# Two helices and a linker on an MD-2-related lipid-recognition domain

Target, the MD-2-related lipid-recognition domain-containing protein from Anura (frogs and toads): MKNFVIFLIISQLLFPGEMKEWPTHTICKTEEVEAYYKSCDPMQDAGLSMDPCYRSLGKRLMAKIGVILRQDINLLYMNSRIGYNGVYLFHEEKTLCEKTAPKFSFCGKKKGEFVLYNHSVKIGGPSLPKGEYFINLELINENNYIIACVNFTVYSHPTV

Starting design, a 63-residue minibinder: LPEGMTKEEFLELLKEYGLAGPFDKPEEPESPNSPWAREMRRRIKRRHKEYPGKPLETKYDDD

Co-folded model of the target and the binder:
Amino acid sequence: MKNFVIFLIISQLLFPGEMKEWPTHTICKTEEVEAYYKSCDPMQDAGLSMDPCYRSLGKRLMAKIGVILRQDINLLYMNSRIGYNGVYLFHEEKTLCEKTAPKFSFCGKKKGEFVLYNHSVKIGGPSLPKGEYFINLELINENNYIIACVNFTVYSHPTV
Amino acid sequence: LPEGMTKEEFLELLKEYGLAGPFDKPEEPESPNSPWAREMRRRIKRRHKEYPGKPLETKYDDD
């Protein structure tokens, strides 16, 4: 009995399980706006790079989001949900990659390739209402496989 | 909804800020071998080493 209990304790210490989520990353943190992202894909963290926001408040900035493909993307579908102050207000579904006339350079890329998307954002400013914004973006291929999943959180604190 | 704003007005504002309407416009392609792409892949690989996760197979050999 004593050795069995010791084995169980050691086993738990050696194999704590996968209790870590992907970390929350800071995109921008100023007095007027805070923005963060976190991958919701259990298999992969997402990469994001953006122009420095501290000198460009109220101006358009370029955000670059990248993932490494774990499967091919011959067909690609998007689901997007947007919440404000804890209430989901908008939901959008789009087909991003079709069999004909691909709209985006990433369509048709294969497992192991890197895909990058540039997205223009405007960080903060007096016209963006105070509050908490939540954006979920999920991309799924022809096999119903999650290609990318990212949660964005933006806090707007416009100055008086 | 923000006070004094319709749901449609709020959506248009969010699109202006880039918080809504992703992929609405064609993108300008960026090379997977650009300095930004290489650095982003390095960051992703480092995170996969630091966190319990799956091996990340890639066609890129970045340092």

## The site

The binder had two helices joined by a long linker, with a loose tail after helix 2. Helix 1 sat near target residues Phe90, Pro129 and Tyr133. The linker placed Phe23 among Met78, Leu96, Phe104, Tyr117 and Leu137. Helix 2 ran past Gly47, Leu48 and Phe114 towards Asp45 and Trp22, and the tail met Gly112 to Phe114.

Every verdict on binding below was derived from interface scores computed on predicted structures; nothing was measured.

Each variant was built on the reference, the best design so far, and replaced it only if predicted to be better. Every mutated residue is the binder's, and the residues it touches are the target's.

## The tail and the start of the linker

The first variant carried A37N + Y60G. Ala37, on helix 2, touched Phe114. Tyr60, in the tail, lay against Glu113 and Phe114, and its side chain hydrogen-bonded to the backbone of Phe114. The modelled interaction got weaker, so the starting design remained the reference. Asn37 still met Phe114, but Gly60 held on to nothing. Loss of the aromatic side chain probably contributed, though the two mutations were not separated.

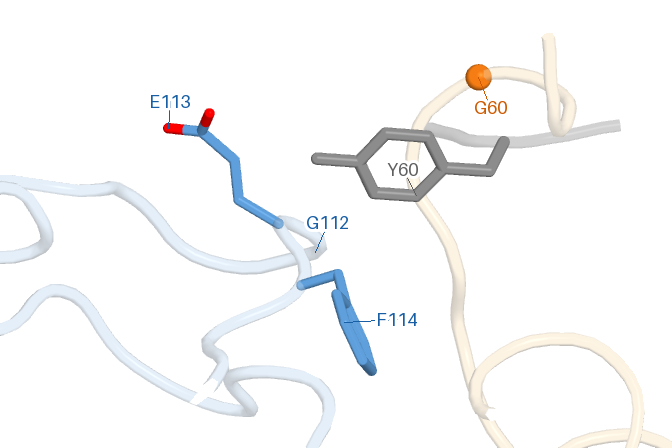
Close-up of Y60G with target residues Gly112, Glu113 and Phe114; the old side chain is gray, the new one orange and the target's residues blue. Only one of the repeated predictions is pictured each time, with dashes for its possible hydrogen bonds; only those that persist from model to model count as bonds in the text.

Next came Y17H + P22I. Tyr17, at the end of helix 1, contacted Lys122, Gly124, Ser127 and Leu128, with side-chain hydrogen bonds to the backbone of Gly124 and Leu128. Pro22, at the start of the linker, touched Met78. This pair was predicted to improve binding and became the reference. His17 kept Ser127 and Leu128 and hydrogen-bonded to the backbone of Pro126, while the backbone of Ile22 bonded to Tyr117. Contacts were exchanged more than added, so they do not explain the gain.

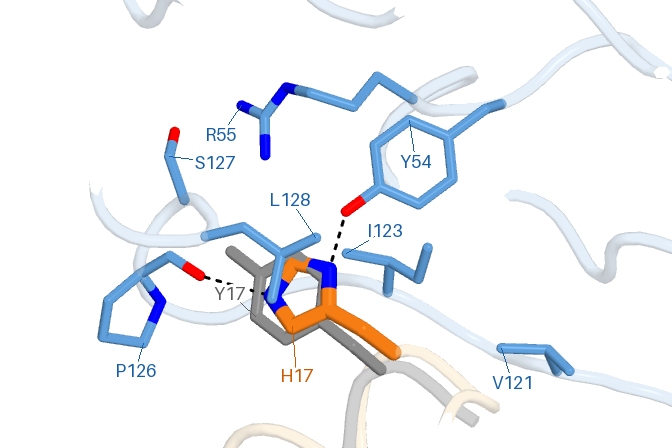
Close-up of Y17H with target residues Tyr54, Arg55, Val121, Ile123, Pro126, Ser127 and Leu128.

## Arg47 beside Asp45

I22K + R47Q changed the new Ile22 and, on helix 2, Arg47, which formed a salt bridge with Asp45 and hydrogen bonds to His25 and the backbone of Ala46. The variant was expected to be a weaker binder. Lys22 lost the bond to Tyr117 and only grazed His119. Gln47 still touched His25 and Asp45, but a neutral side chain cannot form the salt bridge, a plausible part of the loss.

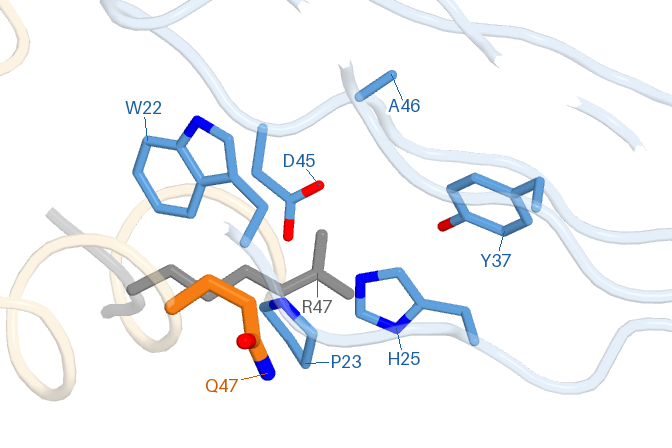
Close-up of R47Q with target residues Trp22, Pro23, His25, Tyr37, Asp45 and Ala46.

R47Q was then combined with K7W. Lys7, on helix 1, touched Phe90 and hydrogen-bonded through its side chain to the backbone of Leu89. Again the change was expected to hurt. Trp7 rested on Leu89 without that hydrogen bond, and Gln47 hydrogen-bonded to Asp45 in place of the salt bridge. The missing charge at 47 may have mattered again, but the share due to Trp7 is unknown.

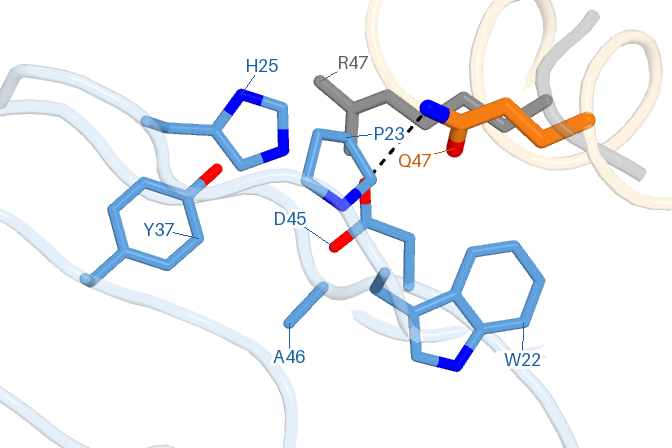
Close-up of R47Q, from the variant with K7W, with target residues Trp22, Pro23, His25, Tyr37, Asp45 and Ala46.

## The Phe90 face, the linker and position 48

In L14M + P55V, the first mutation fell on helix 1, where Leu14 lay against Phe90 and Tyr133. The second fell just past helix 2, where the backbone of Pro55 bonded to Arg70. The combination was predicted to be neutral, and the reference stood. Met14 kept both aromatic neighbours and added Ile82, while Val55 made only slight contact with Arg70. Methionine is also nonpolar and of similar size, which probably made it an easy substitute.

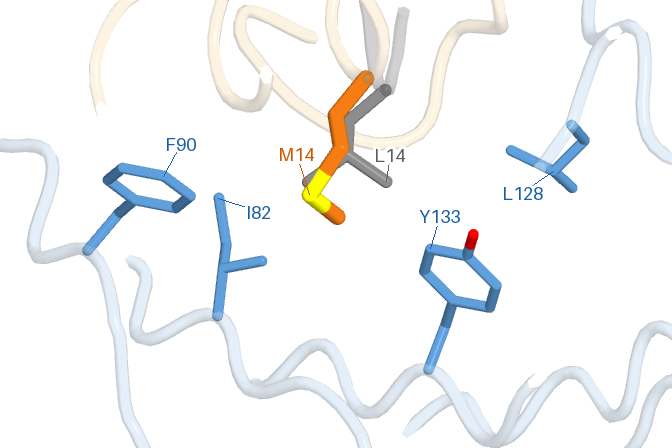
Close-up of L14M with target residues Ile82, Phe90, Leu128 and Tyr133.

The K25Y + H48V variant altered a linker residue whose backbone bonded to Tyr117, and a helix 2 histidine set against Trp22 and Gln44. Predicted binding was about unchanged. Tyr25 kept the backbone bond and gained His119 and Val121, whereas Val48 kept Gln44 but not Trp22. The gain and the loss may have offset each other.

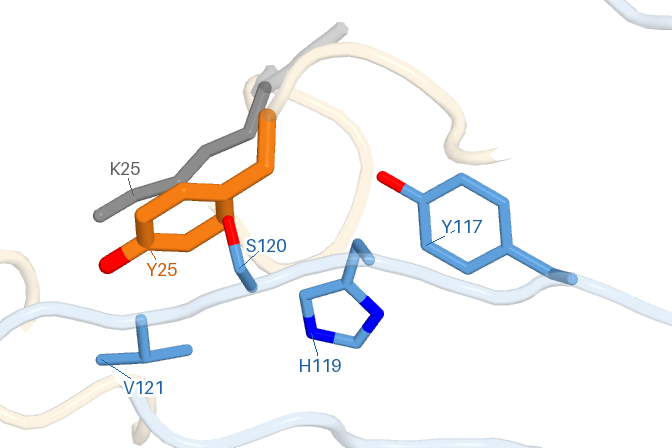
Close-up of K25Y with target residues Tyr117, His119, Ser120 and Val121.

E30Q + R41I followed. Glu30, in the linker, formed a salt bridge with Lys64, hydrogen-bonded to Asn118 and touched Leu116; Arg41, on helix 2, met Phe114. The pair was predicted to be deleterious. Ile41 stayed on Phe114. Gln30 bonded to the backbone of Leu116 but lost Lys64, and the loss of its negative charge is the likelier cause.

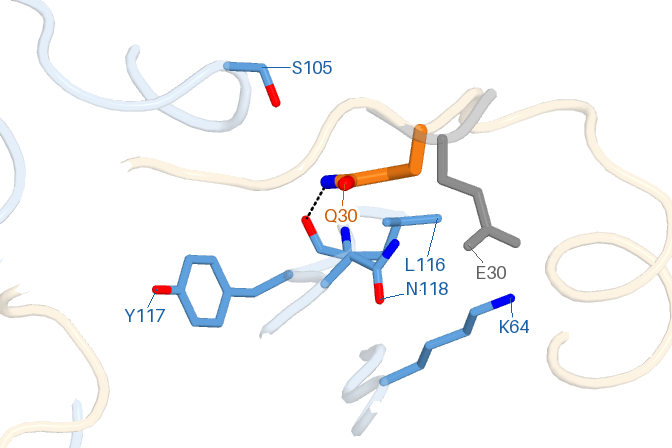
Close-up of E30Q with target residues Lys64, Ser105, Leu116, Tyr117 and Asn118.

With P32V + H48A, a linker proline that just reached Phe114 and Leu116 was replaced, along with His48 and its contacts to Trp22 and Gln44. This variant was predicted to be a stronger binder and became the reference. Val32 touched its neighbours as lightly as before, and Ala48 merely brushed Arg70. The binder's Trp36 gained Gly47 and Leu48, but it had done so in the neutral H48V variant too, so the contacts leave the improvement unexplained.

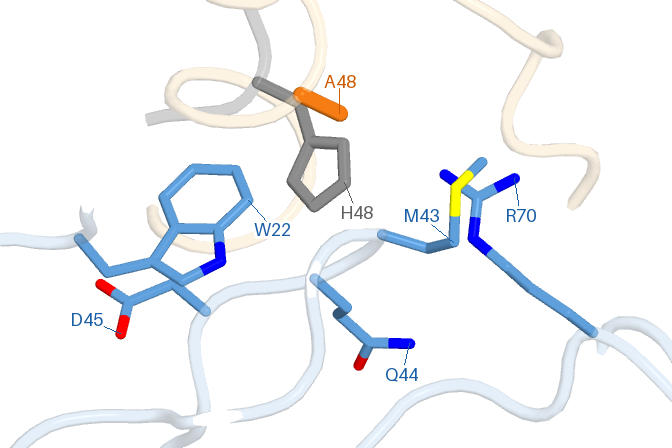
Close-up of H48A with target residues Trp22, Met43, Gln44, Asp45 and Arg70.

## The middle of helix 2 and the end of helix 1

I44L + K45G altered neighbouring residues on helix 2. Ile44 touched Gln44 and Ile68, and Lys45 had slight contact with Ile68. The modelled interaction weakened. Leu44 actually reached further, to Asp45, Ala46, Val67, Ile68 and Phe114, but the binder's Trp36 lost Gly47, Leu48 and Ile65. Glycine is unfavourable within a helix, so K45G may have unsettled this segment.

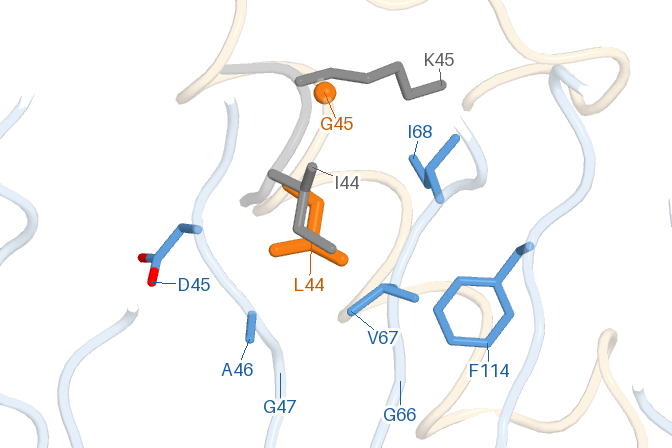
Close-up of I44L + K45G with target residues Asp45, Ala46, Gly47, Gly66, Val67, Ile68 and Phe114.

L11M + H17F changed two helix 1 residues. Leu11 touched Phe90; His17 lay against Ile123, Ser127 and Leu128 and hydrogen-bonded to the backbone of Pro126. No real change in binding was predicted. Met11 kept Phe90 and added Glu92. Phe17 kept all three neighbours without the hydrogen bond, which suggests that an aromatic ring of either kind can serve here.

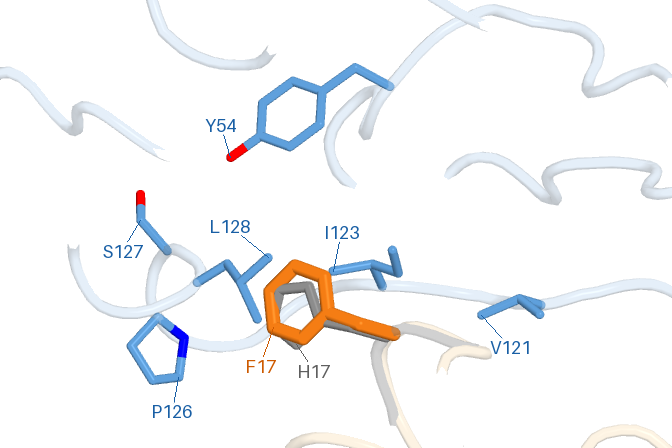
Close-up of H17F with target residues Tyr54, Val121, Ile123, Pro126, Ser127 and Leu128.

## Phe23, Arg43 and the far end of helix 2

F23Y + E57Q struck the linker's most buried-looking contact. Phe23 touched Met78, Leu96, Phe104, Phe106, Tyr117, Leu137 and Leu139, while Glu57, in the tail, skimmed Ile68, Lys111 and Gly112. The variant was predicted to impair binding. Gln57 changed little, but Tyr23 lost Phe106, Leu137 and Leu139. Its added polar hydroxyl probably suited these mostly nonpolar surroundings poorly.

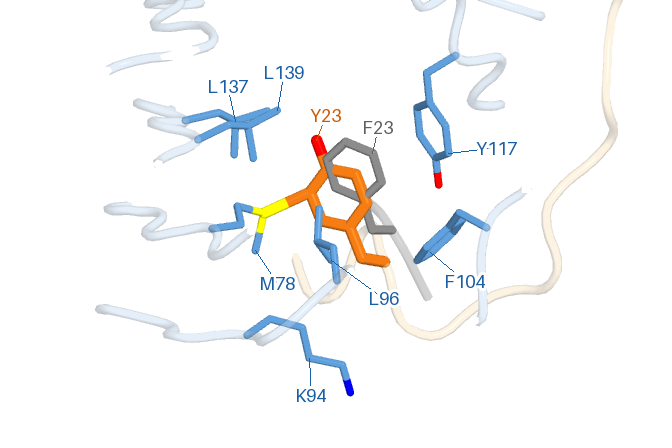
Close-up of F23Y with target residues Met78, Lys94, Leu96, Phe104, Tyr117, Leu137 and Leu139.

In R43K + A48E, both mutations lay on helix 2. Arg43 touched His25 and hydrogen-bonded to Tyr37 and the backbone of Ala46; Ala48 had only its light contact with Arg70. Weaker binding was predicted. Glu48 gained a salt bridge with Arg70 and met Trp22, yet Lys43 lost every steady contact. Lysine keeps the charge but has fewer hydrogen-bonding groups, a likely handicap at 43.

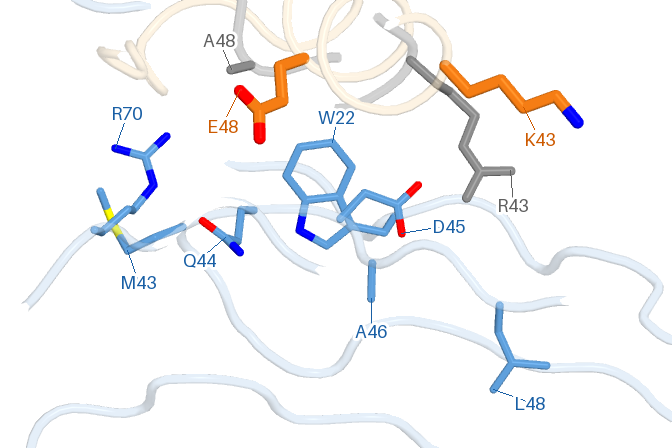
Close-up of R43K + A48E with target residues Trp22, Met43, Gln44, Asp45, Ala46, Leu48 and Arg70.

L13V + P52F joined a helix 1 leucine resting on Pro126 and Pro129 to a proline near the end of helix 2 that had no lasting contact. The pair was expected to help, and it became the reference. Val13 shifted to Leu128, and Phe52 gained Trp22 and Met43. The new aromatic contact is a reasonable explanation, though neither mutation was tested alone.

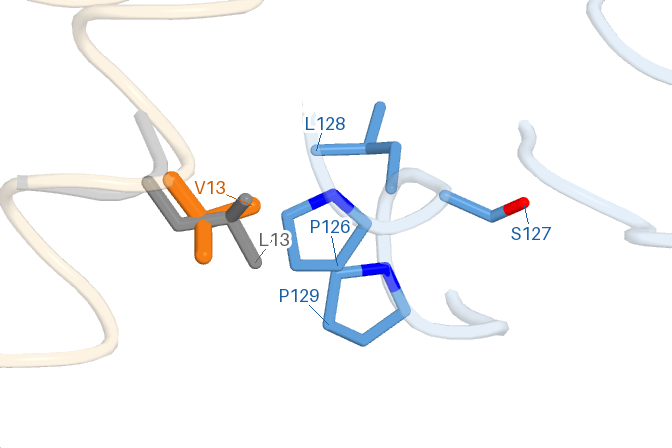
Close-up of L13V with target residues Pro126, Ser127, Leu128 and Pro129.

## The linker beside Tyr117 and Lys94

K7W returned, this time with I22Y. Lys7 still had its hydrogen bond to the backbone of Leu89, and the backbone of Ile22 its bond to Tyr117. The modelled interaction became much weaker. Trp7 again kept only Leu89. Tyr22 preserved the backbone bond and added Ala63 and His119, so its own contacts do not account for so large a drop.

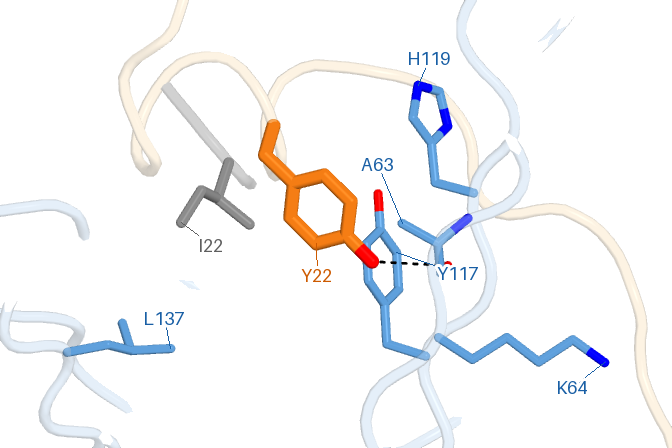
Close-up of I22Y with target residues Ala63, Lys64, Tyr117, His119 and Leu137.

F23E + E28M changed two linker residues. Phe23 held its largely nonpolar surroundings, and Glu28 formed a salt bridge with Arg60, hydrogen-bonded to Ser120 and touched Met62, Asn118 and His119. The combination was predicted to be strongly deleterious. Glu23 paired with Lys94 but sat near the like-charged Glu92 and lost the nonpolar contacts; Met28 lost Arg60 and Ser120. A charge in place of the ring at 23 is a likely contributor.

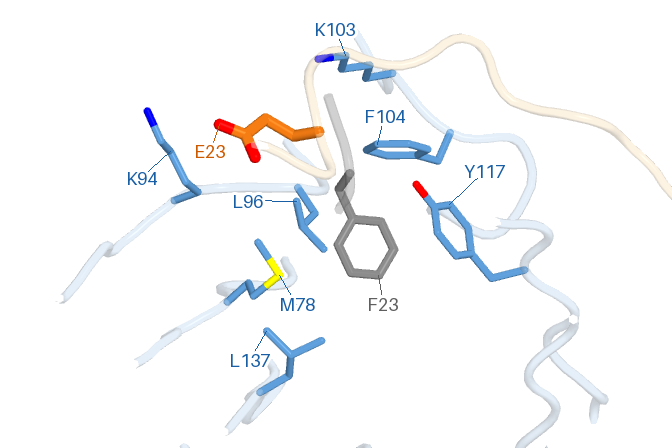
Close-up of F23E with target residues Met78, Lys94, Leu96, Lys103, Phe104, Tyr117 and Leu137.

L14N + H17R went back to helix 1, where Leu14 met Phe90 and Tyr133, and His17 met Ser127 and Leu128. This was expected to be a weaker binder. Arg17 kept Leu128 and a hydrogen bond to the backbone of Pro126, but Asn14 only grazed Leu128. A polar side chain is probably a poor replacement for leucine beside two aromatic residues.

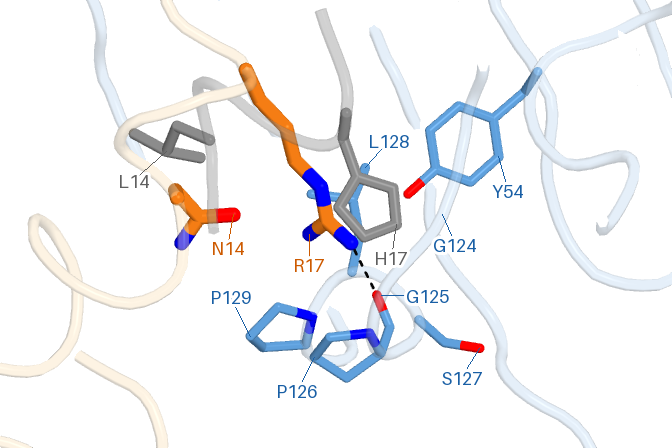
Close-up of L14N + H17R, the old binder laid onto the new pose, with target residues Tyr54, Gly124, Gly125, Pro126, Ser127, Leu128 and Pro129.

F23Y + E28R revisited the two linker positions, whose contacts in the reference were unchanged. Binding was predicted to suffer. Tyr23 hydrogen-bonded to Glu92 but lost Phe104, Tyr117, Leu137 and Leu139, and Arg28 had no lasting contact. Arginine at 28 would face the like charge of Arg60, which may have added to the harm.

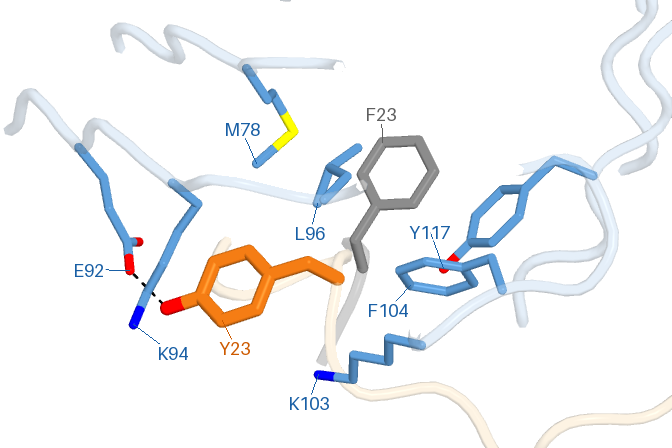
Close-up of F23Y, from the variant with E28R, with target residues Met78, Glu92, Lys94, Leu96, Lys103, Phe104 and Tyr117.

## Helix 1 between Phe90 and Pro129

F10P + A48K replaced Phe10, which touched Tyr84, Leu89, Phe90, Pro129 and Tyr133, and Ala48, which grazed Trp22. The modelled interaction was weaker. Lys48 found Met43 and hydrogen-bonded to its backbone, but Pro10 kept only Tyr84. Losing the large aromatic side chain probably outweighed the gain at 48.

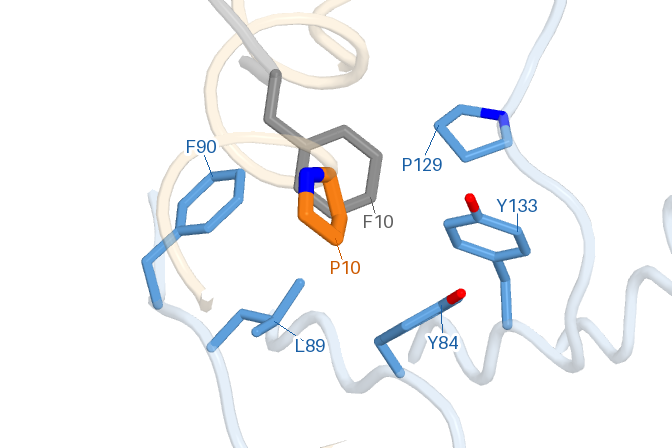
Close-up of F10P with target residues Tyr84, Leu89, Phe90, Pro129 and Tyr133.

V13L + A20I restored leucine at 13, where valine touched Leu128, and enlarged Ala20, which skimmed Ile82 and Glu92 just after helix 1. The prediction was neutral, and the reference stayed. Leu13 returned to Pro126 and Pro129, and Ile20 gained Ile82 and Phe90, while the binder's Lys7 and Phe10 lost Phe90. These changes may have cancelled out.

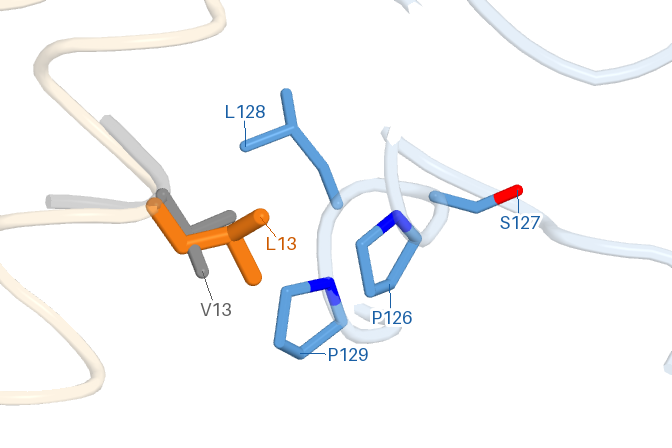
Close-up of V13L with target residues Pro126, Ser127, Leu128 and Pro129.

## The final design

The best design was therefore the L13V + P52F variant, which also carried Y17H, P22I, P32V and H48A. It was predicted to bind far more strongly than the starting design.

Final design: LPEGMTKEEFLEVLKEHGLAGIFDKPEEPESVNSPWAREMRRRIKRRAKEYFGKPLETKYDDD

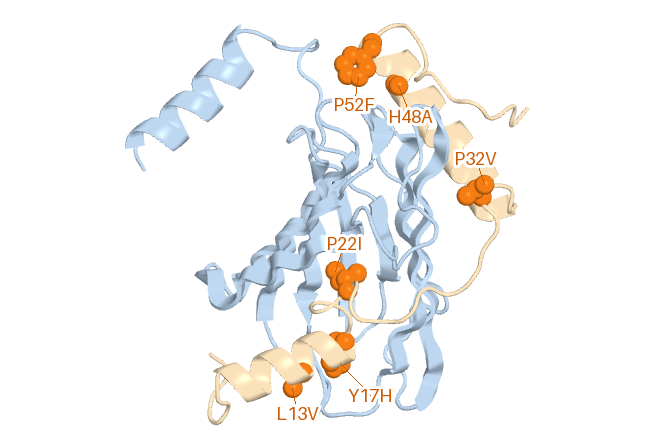
The whole final complex, with the target pale blue, the binder pale orange and the side chains that differ from the start shown as orange spheres.

## What this target wants from a binder

The predictions favor a nonpolar aromatic at 23, among Met78, Leu96, Phe104, Tyr117 and Leu137. Tyrosine and glutamate there always came with weaker predicted binding, though always beside a second mutation. On helix 1 they favor phenylalanine at 10 and a nonpolar side chain at 14, where methionine was tolerated and asparagine was not. Lys7 looks worth keeping over tryptophan. Position 17 accepted histidine or phenylalanine; arginine appeared only in a weaker pair.

Charge seems to matter at the edges: Glu28 by Arg60, Glu30 by Lys64, and Arg47 by Asp45. Arg43 is favored over lysine for its hydrogen bonds, and Tyr60 over glycine for its hold on Phe114.

Some lessons remain loose. Isoleucine at 22 was in a favored pair, while lysine and tyrosine were in weaker ones. At 48, alanine was in a favored pair, valine in a neutral one, and glutamate and lysine in weaker ones despite new contacts. Valine and leucine at 13 look nearly interchangeable, so Phe52, beside Trp22 and Met43, may have driven that gain. The predictions advise against glycine at 45 and proline at 10, both within helices, and against trading a matched charge or a buried ring for a contact that merely looks new.